# Mutations in a nanobody against a SnoaL-like protein

The target was a SnoaL-like domain-containing protein from Chloroflexota.

Target sequence: MDDQSPEAIVRAFVDHVNGGNLAGIASLLSDDIVFIDASGNVHRRDKSFMAGYLAQFPEYRIHVHGILLSGNGVAIIGQTTGSHVSPQVEANETIVWAAEVRDGLIAEWRIYAESE

Starting nanobody, numbered sequentially along the chain: QVQLQESGGGLVQAGGSLRLSCAASGNTFSISLMGWYRQAPGKERELVASILSDGRTNYADSVKGRFTISRDNAKNTVYLQMNSLKPEDTAVYYCAAARLTRRIRYNPYIDFLDYWGQGTQVTVSS

Folding the sequences together gives this model.
């Protein structure tokens, strides 16, 4: 029961990203997934959207500092390590991810980064 | 906009060395990632090595310890030193480049590389 909550689904998704588990990532995405990157580009129905990035940056990690809930919406506040951005910038940049969960699957994943 | 020109491919005996070069020209401002991919007949294109403008590198497991990527930012040129070559290194080698910004941390594209060269053949004979 609690493992089907929007928070539980999103935490499991982040755990799969941090473990490089591409099959686990895809298993938590709806077939109609809408992904909105930090540049505002919209991508639809691509359950493998992180595969190329994680291949280039295999030490990429999401560090969750806070979670906010509203109905089926989940906002994650945190920072990254191991990205293409320098460690000095990563240490000082707050990222917000916003997810919409429907039927136990992530239907929308949006990234907000601080503008600098 | 951006053109990538590979050079240095060719035929070499197993155990030998080659050095590939890739020069970027055109609108090269803010290219932050350059690298090498390879494709053998009947196989999917795979990452060989990549380098960020700040010097950080990544290598495929199959080439670690044998290949070294380096970058001359002033010339917008990346080099791949390939040592201890094996027949399984035989492939077309493609230079690739991307503009990665802080806002593209989760790039949703399966193929996020913006620019590709024409490819250069590397053939390693036994």
């Amino acid at each position: 029961m609690d493992d089907q909550s929007p928070e539980a689904i999103v935490r499991a998704f982040v755990d799969h990203v941090n473990g490089g588990n591409l099959a686990g990532i895809a298993s938590l995405l709806s077939d109609d997934i809408v992904f909105i990157d930090a540049s505002g580009n919209v991508h639809r129905r691509d359950k493998s959207f992180m595969a190329g990035y994680l291949a280039q940056f295999p030490e990429y990690r999401i560090h969750v500092h806070g979670i906010l809930l509203s109905g089926n919406g989940v906002a994650i506040i945190g920072q990254t390590t191991g990205s293409h951005v320098s460690p000095q910038v990563e240490a000082n940049e707050t990222i917000v991810w916003a997810a919409e969960v429907r039927d136990g699957l992530i239907a929308e994943w949006r990234i907000y980064a601080e503008s600098e | 906009q951006v053109q990538l020109q590979e050079s240095g491919g060719g035929l070499v005996q197993a155990g030998g060395s080659l050095r590939l070069s890739c020069a970027a020209s055109g609108n090269t401002f803010s290219i932050s990632l350059m690298g090498w991919y390879r494709q053998a007949p009947g196989k999917e294109r795979e990452l060989v090595a990549s380098i960020l403008s700040d010097g950080r590198t990544n290598y495929a497991d199959s080439v670690k310890g044998r290949f070294t990527i380096s970058r001359d930012n002033a010339k917008n040129t990346v080099y791949l030193q390939m040592n201890s070559l094996k027949p399984e290194d035989t492939a077309v080698y493609y230079c690739a480049a991307a503009r990665l910004t802080r806002r593209i941390r989760y790039n949703p594209y399966i193929d996020f590389l913006d620019y590709w060269g024409q490819g250069t053949q590397v053939t390693v004979s036994s």

All structures and outcomes here reflect computed predictions of the interface, not laboratory measurements.

## Trial 1: Y106F

Y106F in CDR3 was predicted to be harmless but brought no gain, so the starting design remained the template, the best design so far. The tyrosine had rested against target Y60, I62, W97 and I111. Phenylalanine met target I95, I111 and A113 and hydrogen-bonded through its backbone to W97, suggesting that the hydroxyl was dispensable here.

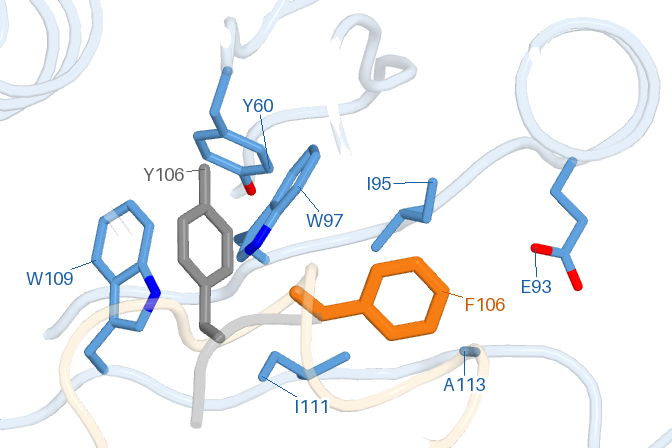
Y106F, with the old side chain in gray, the new one in orange and target residues, including Y60, I95, W97 and I111, in blue. Each close-up shows one of several predicted models, with close polar atoms joined by dashes; the text counts only contacts that most of the models share.

## Trial 2: T101M and F112L

The CDR3 pair T101M and F112L scored below the template. The backbone of T101 had hydrogen-bonded to target H84, and F112 had lain against target G52, Y53 and Q56. The mutant could not be placed reliably, leaving no new contacts to explain the decline.

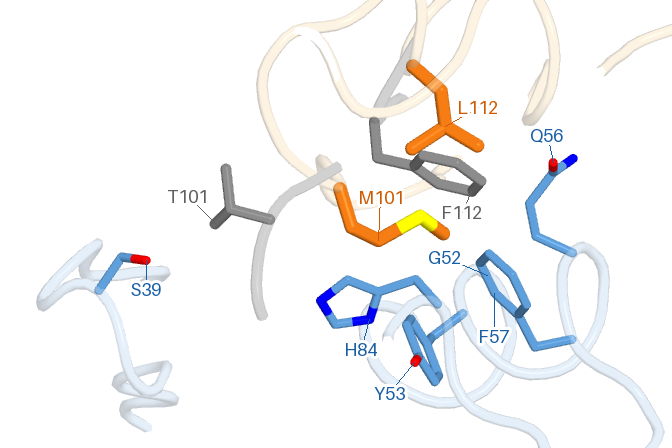
T101M and F112L with target G52, Y53, Q56 and H84.

## Trial 3: R102N and Y109F

Together, R102N and Y109F in CDR3 were predicted to be helpful and were carried forward. Binder position 102 gave up a salt bridge to target E93 and kept only glancing contacts. Position 109 moved from target H43 into a hydrophobic cluster of F13, V17, I25, F35 and W109. Losing the hydroxyl plausibly made the ring easier to bury, although neither mutation was tested alone.

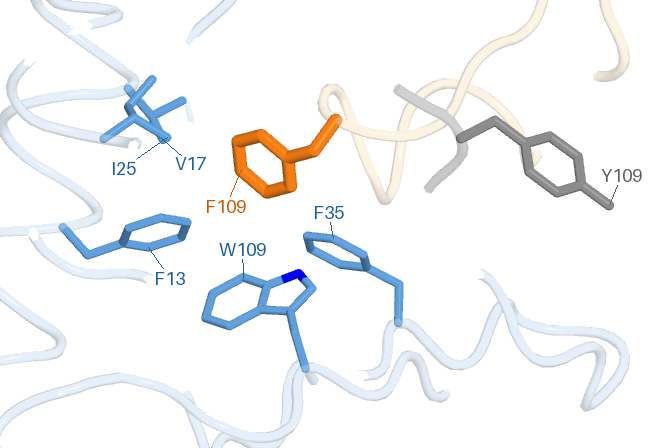
Y109F among target F13, V17, I25, F35 and W109, with the old binder superimposed on the new pose.

## Trial 4: F112P and L113Y

Combining F112P with L113Y in CDR3 was predicted to be harmful. F112 had covered target G52, Y53 and Q56, whereas L113 had no persistent partner. No dependable pose emerged for the mutant, so the effects of the lost ring, the rigid proline and the bulkier neighbor could not be separated.

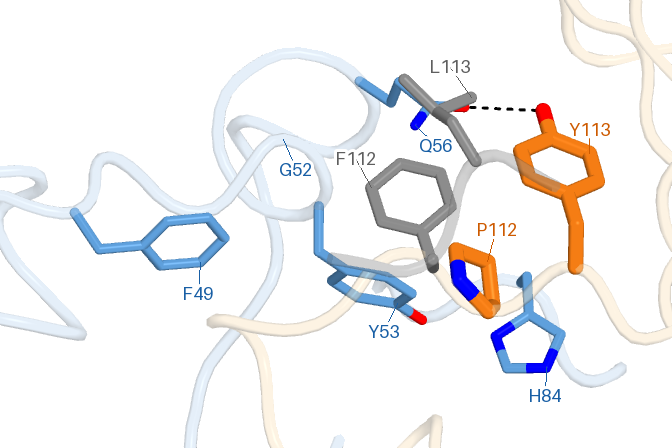
F112P and L113Y with target F49, G52, Y53 and Q56.

## Trial 5: T101D

T101D in CDR3 scored above the template and was retained. Aspartate preserved the backbone hydrogen bond to target H84, while binder R103 and R105 gained contacts with target E93 and A38, respectively. Its negative charge lay near target E116, which would normally be unfavorable, so the benefit may have come indirectly from an adjustment of the loop.

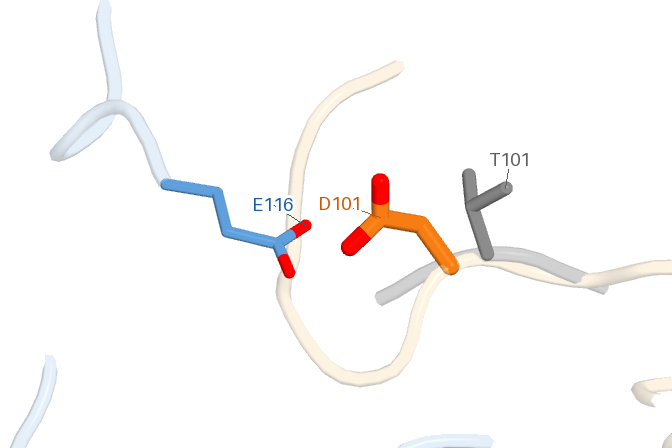
T101D with target E116.

## Trial 6: D111N and F112W

With D111N and F112W in CDR3, the design scored below the template. N111 reached target D46, where the aspartate had made no lasting contact, and W112 added target F57 to the phenylalanine's partners. However, binder R103 lost its contact with target E93, and binder I104 its backbone hydrogen bond to the same residue. These losses may have outweighed the local gains.

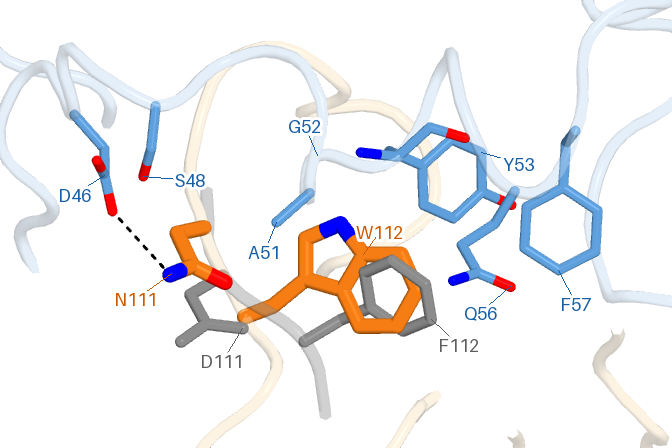
D111N and F112W with target D46, G52, Y53, Q56 and F57.

## Trial 7: Y106F and F112P

Y106F with F112P scored about level with the template, which was kept. In a shifted pose, position 106 extended from target Y53 to V17, L54 and Y60 as well, while P112 kept target G52 and Y53 but not Q56. Binder R105 gained a salt bridge to target E93 as binder R103 and I104 lost contacts. The ring at 112 thus appeared replaceable in this combination.

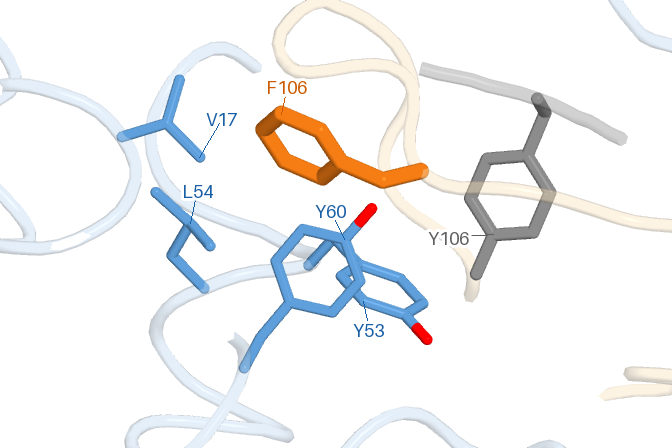
Y106F with target V17, Y53, L54 and Y60, the old binder overlaid on the new pose.

## Trial 8: I104F and R105I

The CDR3 mutations I104F and R105I were predicted to be harmful. I104 had touched target V85 and I95 and hydrogen-bonded to E93, while R105 had hydrogen-bonded to target A38, S39 and E114. After the pose moved, F104 merely grazed target D37 and I105 lay against target H84. Isoleucine cannot reproduce arginine's side-chain hydrogen bonds, which may explain part of the cost.

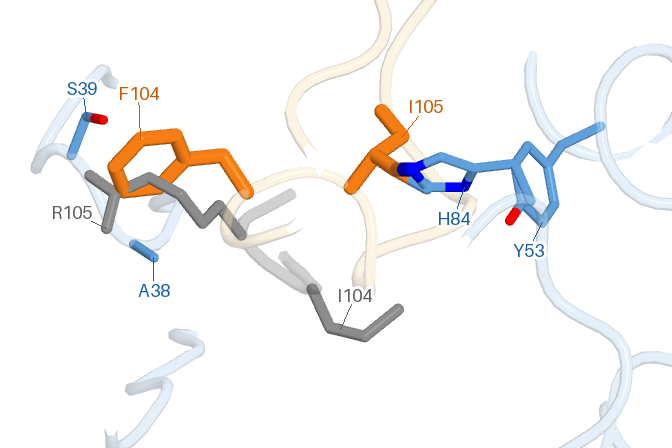
I104F and R105I with target A38, S39, Y53 and H84, the old binder overlaid on the new pose.

## Trial 9: N58L and L100T

N58L in CDR2 with L100T in CDR3 scored far below the template. N58 had hydrogen-bonded to the backbone of target A55 and Q56, and L100 had contacted target H84. The mutant's placement was uncertain. A leucine side chain cannot make those bonds and threonine offers less nonpolar surface, so either could have contributed.

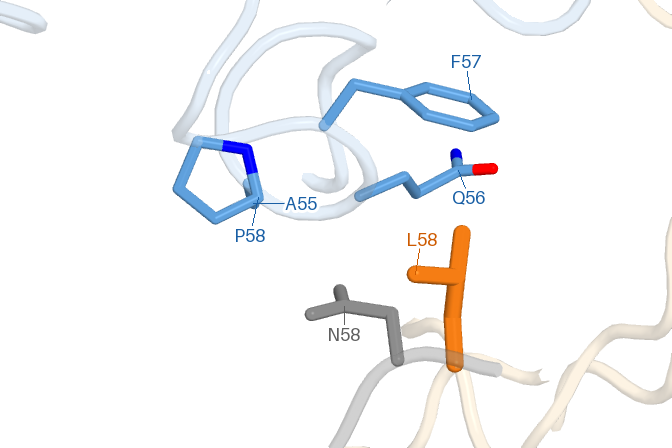
N58L with target A55, Q56, F57 and P58.

## Trial 10: L100M and F109L

Pairing L100M with F109L was predicted to be harmful. The pose shifted, and M100 reached target Y53 and F57 in addition to H84. L109 stayed in the hydrophobic cluster and gained target F49 but lost V17 and I25. Leucine may have filled this space less well than a ring, though binder R103 and I104 also lost contacts.

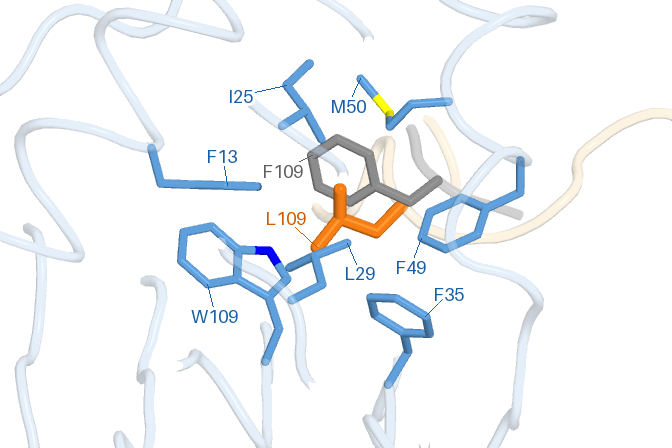
F109L with target F13, I25, F35, F49, M50 and W109.

## Trial 11: S32N

S32N in CDR1 was predicted to be harmless, and the template stayed unchanged. Serine had no consistent partner and asparagine only brushed target H84, as might be expected at the edge of an interface.

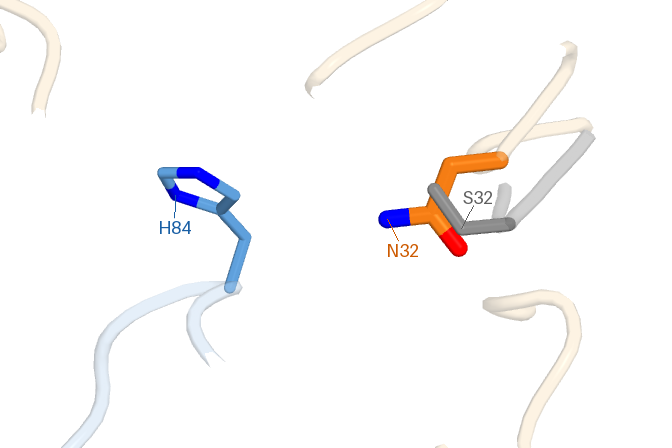
S32N with target H84.

## Trial 12: R56H and I110T

The design carrying R56H in CDR2 and I110T in CDR3 scored below the template. Arginine had hydrogen-bonded to the backbone of target S83 and H84, whereas the shorter histidine made no stable contact. T110 retained isoleucine's partners, target F35 and H43, but binder L52 lost target H84. Reduced reach at 56 or added polarity at 110 could have been responsible.

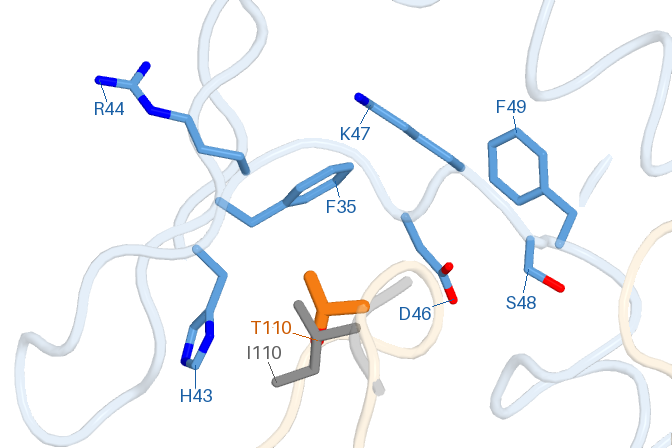
I110T with target F35, H43, R44 and F49.

## Trial 13: S50T

S50T in CDR2 was predicted to be harmful. Threonine kept serine's hydrogen bond to target Q56 and also pressed against that residue, while binder framework residue L47 lost contact with it. The extra methyl group may have crowded a closely fitted site.

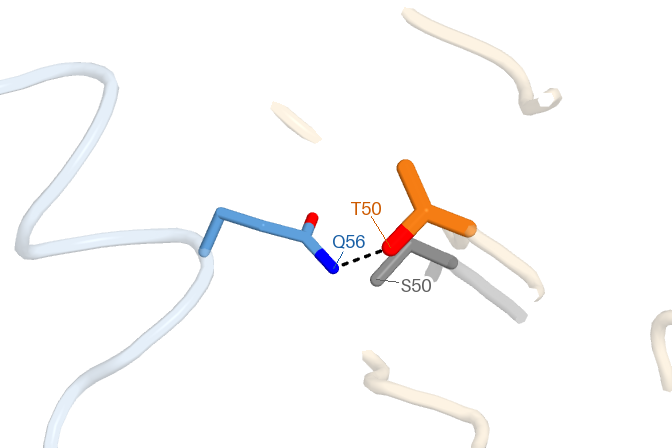
S50T with target Q56.

## Trial 14: R56A and I104L

R56A and I104L together scored below the template. Alanine lost the hydrogen bonds to target S83 and H84, and leucine kept none of isoleucine's contacts with target V85, E93 and I95. Binder L52 also parted from target F57 and H84, suggesting that both CDR2 and CDR3 had loosened.

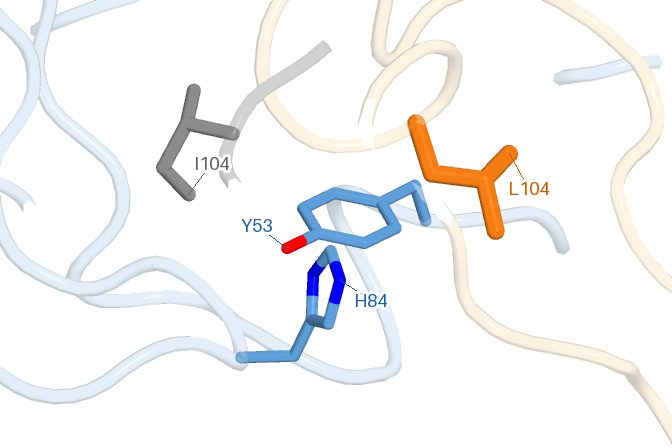
I104L with target Y53 and H84, the old binder overlaid on the new pose.

## Trial 15: L100R and F112W

L100R with F112W was predicted to be very harmful. L100 had leaned on target H84, and F112 on target G52, Y53 and Q56, but the mutant had no reliable pose. Tryptophan had still allowed a pose in trial 6, which cast suspicion on the charged arginine without isolating it.

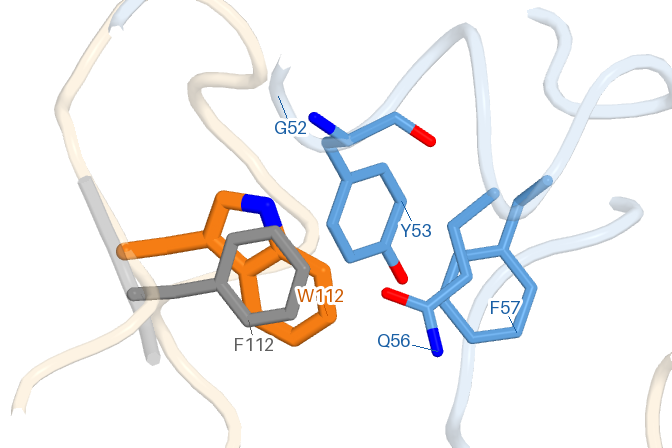
F112W with target G52, Y53, Q56 and F57.

## Trial 16: R103Y and N107A

The CDR3 pair R103Y and N107A scored far above the template and was carried forward. Position 103 left target E93 for F35, D37 and H43, a partly aromatic, partly polar patch that plausibly suited tyrosine. A107 kept target F35 but gave up asparagine's hydrogen bonds to target I36 and W109.

The pose shifted and drew in the framework: binder Y37 met target A51, binder E44 met target M50, and binder L47 formed a backbone-to-backbone hydrogen bond with that methionine. These gains may have outweighed the loss of binder R56's hydrogen bonds, but neither mutation could be credited alone.

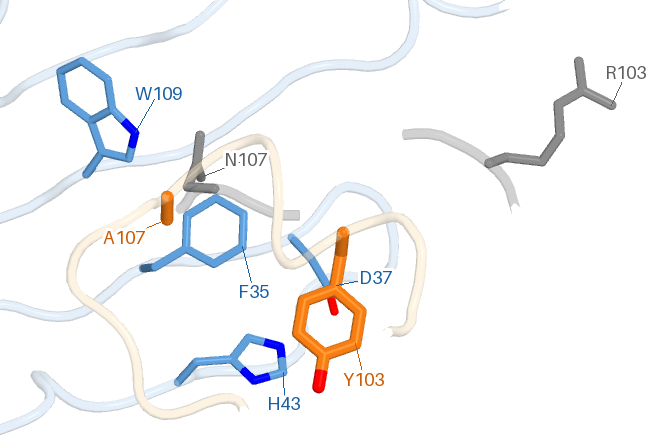
R103Y and N107A with target F35, D37, H43 and W109, the old binder overlaid on the new pose.

## Trial 17: Y103R and I110P

Y103R combined with I110P was predicted to be strongly harmful. Arginine left the tyrosine's patch for target A38 and S39, and position 110 exchanged target F35 and H43 for F49. The pose changed, restoring binder R56's hydrogen bonds but removing the new framework contacts. This was consistent with a role for Y103, although proline could also have distorted the loop.

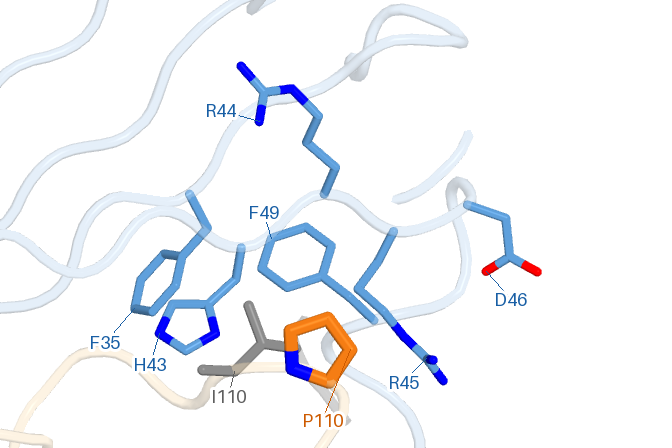
I110P with target F35, H43 and F49.

## Trial 18: Y103W

Y103W alone scored far below the template. Tryptophan touched the same target residues, F35, D37 and H43, but the backbone hydrogen bonds from binder L47 to target M50 and from binder F109 to target D46 disappeared. The larger ring may have disturbed this backbone alignment, and contacts gained by binder R56 and I110 apparently did not compensate.

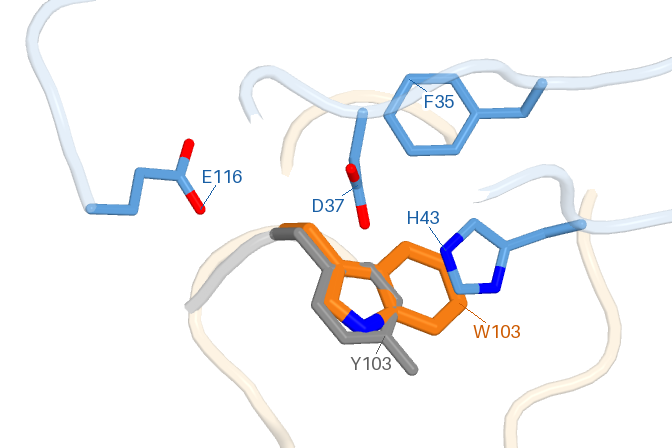
Y103W with target F35, D37, H43 and E116.

## Final design: T101D, R102N, R103Y, N107A and Y109F

The best design came from trial 16 and included the mutations from trials 3 and 5. It scored far above the starting nanobody, and its interface was predicted with confidence.

Final sequence: QVQLQESGGGLVQAGGSLRLSCAASGNTFSISLMGWYRQAPGKERELVASILSDGRTNYADSVKGRFTISRDNAKNTVYLQMNSLKPEDTAVYYCAAARLDNYIRYAPFIDFLDYWGQGTQVTVSS

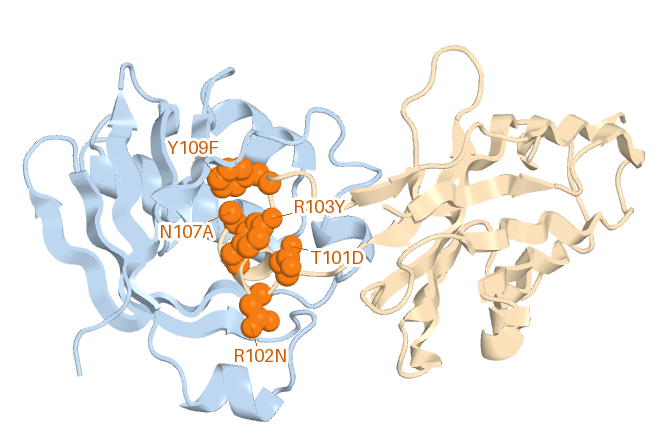
The final complex, with the target in pale blue, the binder in pale orange and side chains that differ from the start as orange spheres.

## What the predictions favored

The predictions favored a CDR3 that presented aromatic and nonpolar side chains to the target's hydrophobic surface. Binder F109 sat among target F13, L29, I33, F35, F49 and W109, while binder Y103, A107 and I110 gathered around target F35. Tyrosine was strongly preferred to tryptophan at 103. Binder I104, P108 and F112 met target Y53, and binder L100 met target F57 and H84. Position 106 tolerated phenylalanine in earlier templates, although its tyrosine hydrogen-bonded to target E93 in the final pose.

Around this core, the favored design used closely fitted polar groups. Binder Y37 and S50 hydrogen-bonded to target Q56, binder N58 bonded to the backbone of target A55 and Q56, and binder R105 formed a salt bridge with target E93. Binder L47 and F109 added backbone pairing with the target.

The clearest mutations to avoid were Y103W and S50T, both of which added bulk and were predicted to be harmful alone. Paired mutations argued more tentatively against nonpolar residues at 58 and 105, polar or charged residues at 100, leucine at 109, and threonine or proline at 110.